Interviewer: How does a binder grip a protein surface where strand backbone needs hydrogen-bond partners and oily side chains need cover from water? That is the problem at this site on a DNA cytosine methyltransferase from Bacillota, possibly a single domain of it.

The target sequence is: MEQIRITKEMRYADGKDGKANDLIRPRFFVWENVPGAFSSQNGEDFKAVLEESIRIADHTVSVPRPAGGVWKSAGCILGREFSLAWRVLDAQYWGVAQRRKRIFLVADFGGHTAPKILFEQDRLLGNT

The starting nanobody is: QVQLVESGGGLVQPGGSLRLSCAASGFTISDYAMGWFRQDPGKEREFVAALNPGDGFAAYADSVKGRFTISRDNAKNTLYLQMNNPKPEDTAVYYCARLESIGGLILIGGPNYWGQGTQVTVSS

In silico complex, binder last:
């Protein structure tokens, strides 16, 4: 929550002079955590991350709880000049006990590039 | 009951065009965010395009922007994906989806309704 608050404060300060939205900085936010964040407090912890991130761009938004109480391991939220994406990525090491799954979340407060950052990297990396 | 039925898939040559359709029943298509997704075997489903309800915006994956167009016909309760200049990497099963909409935003990752998919194959 502290990094989201700092990002919000920085964007408010930078936007006071009436800049176009895609010129207000910082434009991006990156958050990472363990997959347990999806189910923590019956899904309310990840909901709060989504809401606070989106509310940097649109203060009026409320995010509903997921059906069944469990967030999917990948997803995307799109607005007119906003995108947010998340996915679980495996950091593979030798042996199963050394694998570490992490949630990565990217918000783009000025455009629709967040899903490209998180999903289209696999396609680019898969090109030989 | 909510149903989404995709059609219009098939074989297309690079540089040609193909239009996918998604007939919706059980709801009014203009009241919901709608999207197109695609999936190669063994890979995760990939976002292609989404259309906000009402006078809403359209959003596209960078890989299809400028080539694909999402649209709807409210009178026919049908969503479309116009695929111009398709490339071999556009080969996939294409799915239509009804998505959640929150204050003018489109949420993907909650409960969604999906069609059964239609295969598009772009010859190399």
């Amino acid at each position: 929550m502290e990094q989201i608050r700092i990002t919000k404060e920085m964007r408010y300060a930078d936007g006071k002079d009436g800049k176009a939205n895609d010129l207000i900085r910082p434009r991006f936010f990156v958050w990472e955590n363990v997959p347990g964040a999806f189910s923590s407090q019956n899904g309310e912890d990840f909901k709060a991350v989504l809401e606070e991130s989106i509310r940097i761009a649109d203060h009026t938004v409320s995010v509903p709880r997921p059906a069944g109480g469990v967030w999917k391991s990948a997803g995307c939220i799109l607005g007119r000049e906003f995108s947010l994406a998340w996915r679980v990525l495996d950091a593979q090491y030798w042996g199963v006990a050394q694998r570490r799954k992490r949630i990565f979340l990217v918000a783009d407060f000025g455009g629709h590039t967040a899903p490209k950052i998180l999903f289209e990297q696999d396609r680019l990396l898969g090109n030989t | 009951q909510v149903q989404l039925v995709e059609s219009g898939g098939g074989l297309v040559q690079p540089g040609g065009s193909l239009r996918l359709s998604c007939a919706a029943s059980g709801f009014t298509i203009s009241d919901y965010a709608m999207g197109w997704f695609r999936q190669d075997p063994g890979k995760e489903r990939e976002f292609v395009a989404a259309l906000n309800p009402g006078d809403g915006f359209a959003a596209y994956a960078d890989s299809v922007k400028g080539r694909f167009t999402i649209s709807r016909d409210n009178a026919k309760n049908t969503l479309y994906l116009q695929m111009n200049n398709p490339k071999p990497e556009d080969t996939a099963v294409y799915y239509c989806a009804r998505l959640e909409s929150i204050g003018g935003l489109i949420l993907i990752g909650g409960p969604n309704y999906w069609g059964q998919g239609t295969q598009v194959t772009v010859s190399s």

Designer: Every structure and binding verdict here is computed rather than measured. Numbering runs sequentially along each chain, with no antibody scheme. Each variant is built on the incumbent, the best design so far, and compared with it.

Interviewer: Is there any binding penalty from Ile29Val?

Designer: None is predicted, and no bonus either. This CDR1 position makes no steady target contact with either side chain, which may be why trimming a carbon matters little. The starting design remains the incumbent.

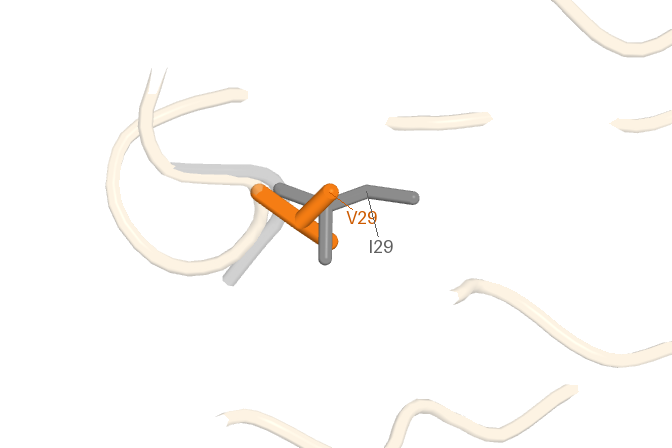
Ile29Val has no target residue near enough to draw; close-ups show the old side chain in gray, the new in orange and target residues in blue. In every panel, a dashed line is a polar contact in that particular model; some don't hold up in repeat predictions, and the text doesn't count them.

Interviewer: Which binds more tightly, the Gly103Lys variant or the incumbent?

Designer: The incumbent, by prediction. Gly103 in CDR3 just grazes the target's Asp58, and the lysine variant has no reliable modelled placement. The loop may need glycine's small size or backbone freedom here.

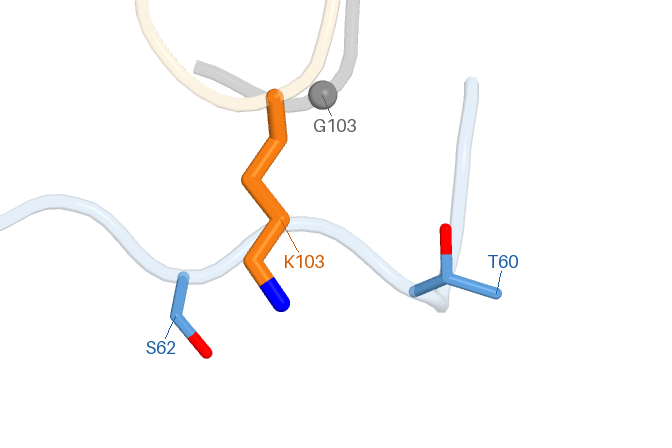
Gly103Lys, with target residues Thr60 and Ser62.

Interviewer: Is Phe57Asn/Ile108Met the better binder?

Designer: No, it is predicted to be far worse. Phe57 in CDR2 rests against the target's Leu78, Gly79 and Arg80, while Ile108 in CDR3 meets the target's Cys76 through packing and a backbone hydrogen bond. The variant's pose is uncertain, and this pair alone cannot tell us which change is responsible.

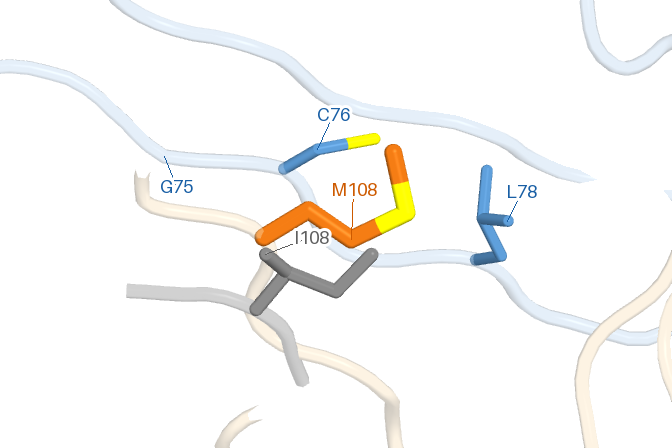
Ile108Met, with target residues Gly75, Cys76 and Leu78.

Interviewer: Predict the consequence of Phe57Arg/Pro111Val for target engagement.

Designer: Probably much weaker engagement. Arginine puts a flexible, charged chain where the ring covers the target's Leu78, close to its like-charged Arg80. Valine replaces a CDR3 proline that leans on the target's Ala67. Either could hurt, and there is no dependable pose to consult.

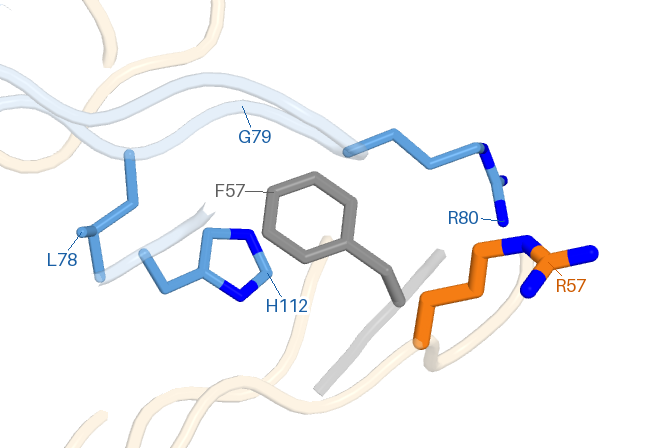
Phe57Arg overlaid on the earlier design's pose, with target residues Leu78, Gly79, Arg80 and His112.

Interviewer: Does Phe57Asn alone render the binder less effective?

Designer: Yes, far less effective in the prediction, with no convincing docked arrangement. A small polar amide presumably cannot replace the ring's broad contact with the target's Leu78 through Arg80. This change suffices for a large loss, so the effect of Ile108Met stays unknown.

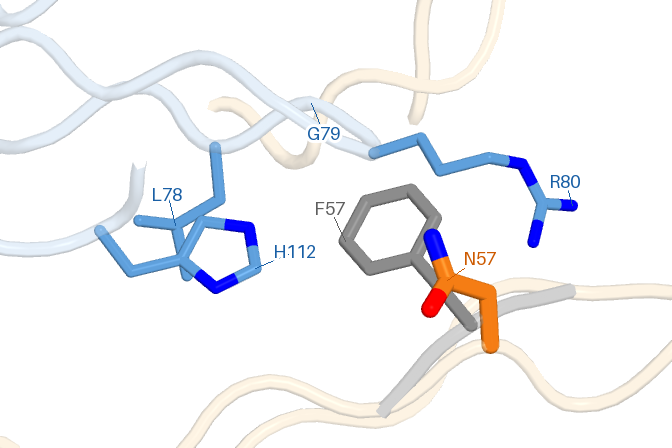
Phe57Asn overlaid on the earlier design's pose, with target residues Leu78, Gly79, Arg80 and His112.

Interviewer: What does Leu105Val/Ile108Val do to binding?

Designer: It weakens predicted binding. Leu105 in CDR3 nestles among the target's Ile54, Val61, Ile77 and Leu78, and Ile108 lies against its Cys76. Both valines are still hydrophobic but may be too short. That is an inference, since the pose is unresolved and the changes come together.

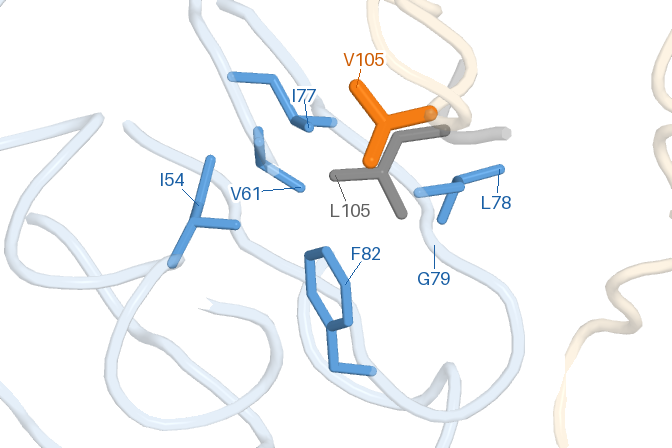
Leu105Val, with target residues Ile54, Val61, Ile77, Leu78, Gly79 and Phe82.

Interviewer: Any binding penalty from Ile106Phe/Pro111Leu?

Designer: Yes, a large predicted penalty. Ile106 in CDR3 pairs its backbone with that of the target's Leu78, and Pro111 contacts the target's Ala67. A bulky ring might disturb the pairing, or losing proline might loosen the loop, but the variant cannot be placed well enough to say.

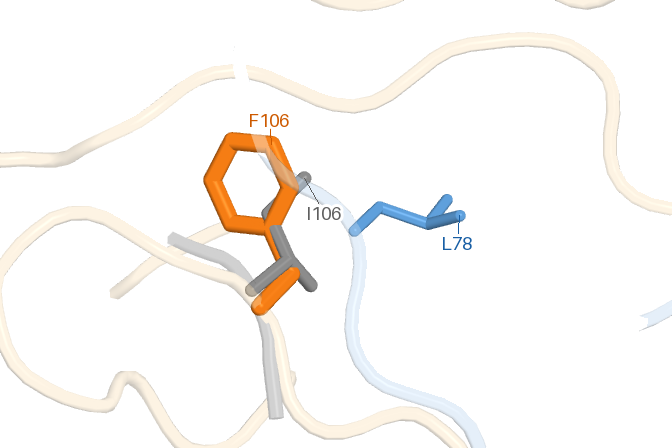
Ile106Phe, with target residue Leu78.

Interviewer: Compare Pro53Val with the incumbent, still the starting design. Which binds more tightly?

Designer: The variant, by a wide predicted margin, and it becomes the incumbent. Neither proline nor valine at this CDR2 position makes steady target contact, yet the interface rearranges. The binder's Ala59 gains packing against the target's Leu78. The binder's Asp62 loses its salt bridge to Lys116, and its Leu105 and Leu107 lose packing against Leu78 and Ile77 respectively. Its Lys43 and Glu44 also approach like charges, the target's Arg123 and Asp122.

Those contacts do not readily explain the gain. Perhaps removing proline's backbone constraint lets CDR2 settle better.

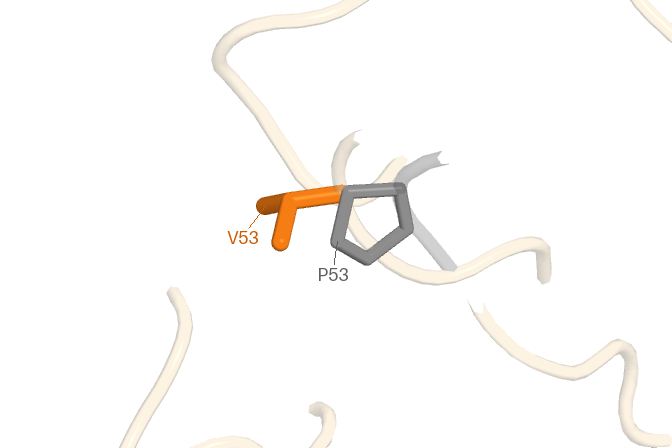
Pro53Val, with no target residue near enough to draw.

Interviewer: Is Ile102Val/Ile108Lys predicted to be the better binder?

Designer: No, far worse. In the incumbent's CDR3, Ile102 covers the target's Val63, Pro64 and Ile77, and Ile108 covers its Cys76 and Leu78. Shortening one side chain and charging the other could each spoil these nonpolar contacts, though no trustworthy pose emerges.

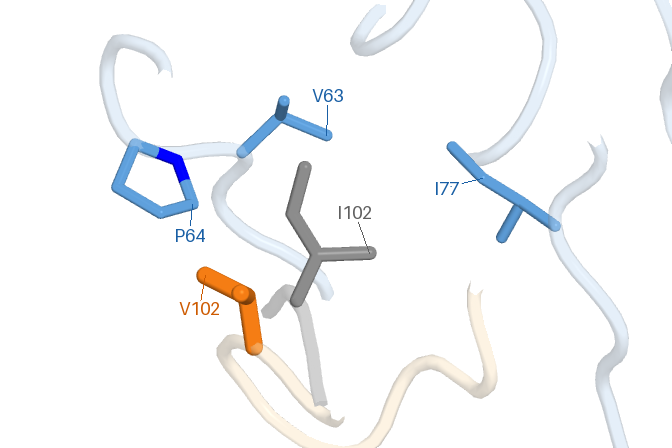
Ile102Val overlaid on the earlier design's pose, with target residues Val63, Pro64 and Ile77.

Interviewer: What consequence do you expect from Gly103Asn?

Designer: Probably weaker engagement. Glycine now brushes the target's Val61, Ser62 and Pro64, whereas asparagine hydrogen-bonds to the Ser62 backbone. Meanwhile the target's Leu78 gains contact with the binder's Leu105 and loses it with Ala59. An added hydrogen bond need not repay the cost of shedding water or adjusting a loop. With lysine also faring worse, glycine itself seems to matter.

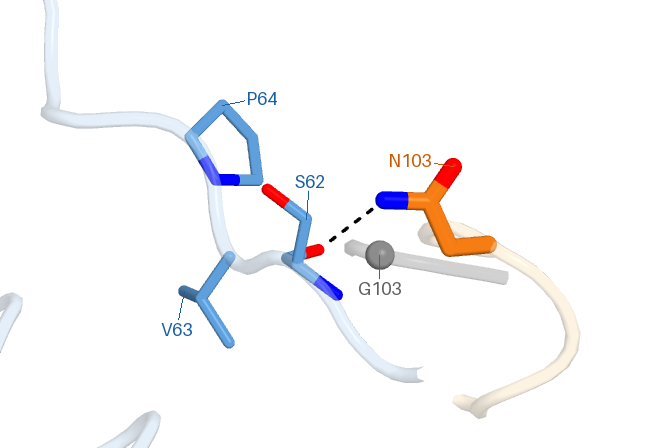
Gly103Asn, with target residues Ser62, Val63 and Pro64.

Interviewer: Does Leu107Arg make the binder less effective?

Designer: Yes, less effective as modelled. This CDR3 leucine lightly touches the target's Cys76 and Ile77, and arginine keeps only the touch on Cys76. The binder's Lys43 also ceases to sit near the target's Arg123, which should if anything help. The contacts explain little, though a charge may be unwelcome beside this nonpolar patch.

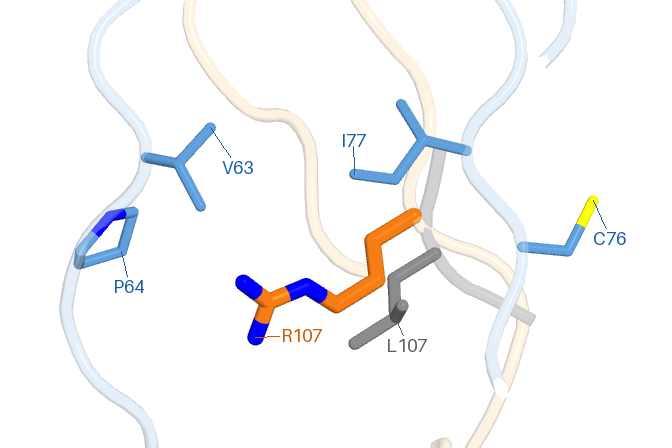
Leu107Arg, with target residues Val63, Pro64, Cys76 and Ile77.

Interviewer: What does Leu105Ser do to binding?

Designer: It greatly weakens predicted binding. Leucine fits against the target's Ile54, Val61, Ile77 and Phe82, while serine merely skims that region. The pose shifts, and the binder's Glu44 is no longer close to the target's Asp122. A small hydroxyl side chain probably leaves the hydrophobic cluster poorly covered.

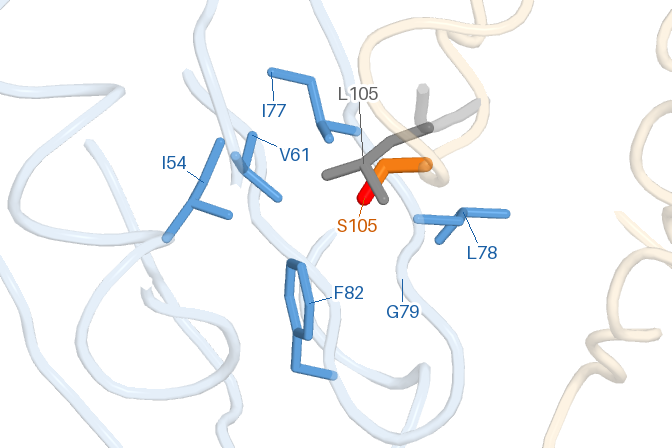
Leu105Ser, with target residues Ile54, Val61, Ile77, Leu78, Gly79 and Phe82.

Interviewer: Is there a binding penalty from Phe57Ala/Gly109Arg?

Designer: Yes, a large one is predicted, and the pose becomes uncertain. Alanine removes the ring lying across the target's Leu78 through Arg80. Arginine adds bulk and positive charge where CDR3's Gly109 grazes the target's Lys72 and Ala74. The loss fits the other Phe57 replacements, but neither change is isolated here.

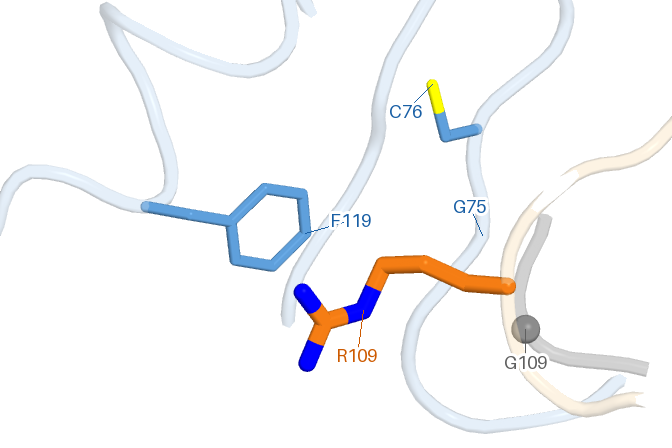
Gly109Arg, with target residues Gly75, Cys76 and Phe119.

Interviewer: Between Gly56Lys/Pro111Asp and the incumbent, which binds more tightly?

Designer: The variant is predicted to, so both changes join Pro53Val in the incumbent. Neither old residue holds a steady target contact at this stage. Lys56 in CDR2 now makes a backbone hydrogen bond to the target's Arg80, and Asp111 just reaches the target's Lys72, an opposite charge. The binder's Ile102 also gains packing against Trp71. The credit could belong to either change or both.

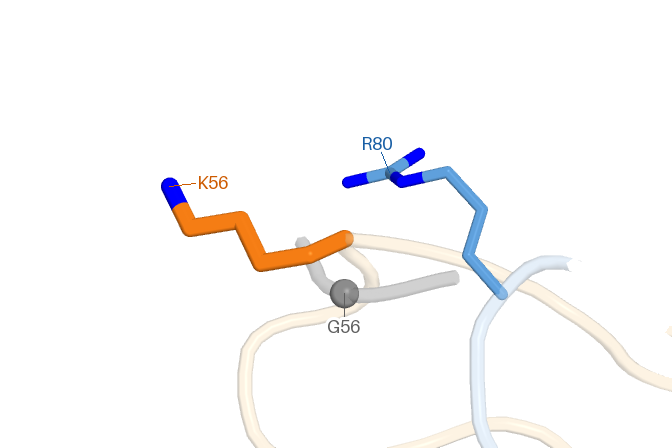
Gly56Lys, with target residue Arg80.

Interviewer: Is the Gly110Pro variant the better binder?

Designer: Yes, it is predicted better and becomes the incumbent. Glycine at this CDR3 position hardly meets the target's Lys72, whereas proline packs against it. Elsewhere, the binder's Phe47 gains contact with the target's Pro115, and its Leu105 with Phe82. Proline's ring offers nonpolar surface and may also steady the loop.

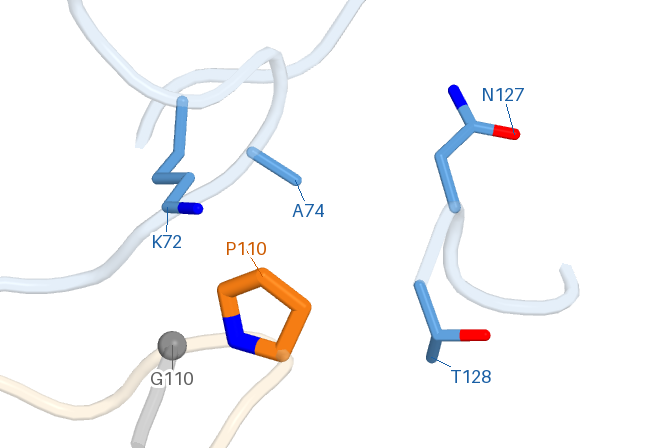
Gly110Pro, with target residues Lys72, Ala74, Asn127 and Thr128.

Interviewer: Which design comes out best overall?

Designer: The one carrying Pro53Val/Gly56Lys/Gly110Pro/Pro111Asp. It is predicted to bind far better than the start, with a confidently modelled interface.

Its sequence is: QVQLVESGGGLVQPGGSLRLSCAASGFTISDYAMGWFRQDPGKEREFVAALNVGDKFAAYADSVKGRFTISRDNAKNTLYLQMNNPKPEDTAVYYCARLESIGGLILIGPDNYWGQGTQVTVSS

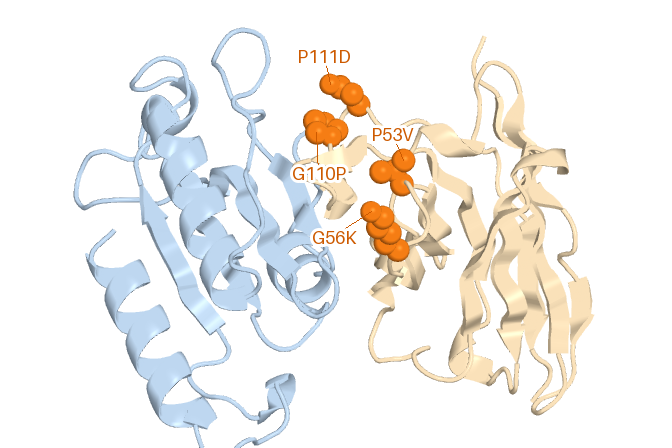
The whole final complex, with the target pale blue, the binder pale orange and side chains that differ from the start as orange spheres.

Interviewer: What does this target want from a binder?

Designer: The predictions favor a CDR3 that pairs with the target's strand and covers the oily surface around it. The binder's Ile106 and Ile108 supply backbone hydrogen bonds to Leu78 and Cys76. Its Leu105 supplies a sizeable hydrophobic side chain for the cluster of Ile54, Val61, Ile77 and Phe82, and its Ile102 covers Val63, Pro64, Trp71 and Ile77. In CDR2 they favor an aromatic Phe57 over the target's Leu78, which the binder's Ala59 and framework Phe47 also contact.

Around that core, they favor valine over proline at binder position 53, and proline at 110. Lys56 and Asp111 are supported as a pair, with Asp111 forming a salt bridge to the target's Lys72 in the final model.

They argue against small polar residues at binder positions 57 and 105, replacing Gly103, and arginine at 107. Changes at 102, 106, 108 and 109 lose only in combinations, so the case for keeping each of those residues is less certain.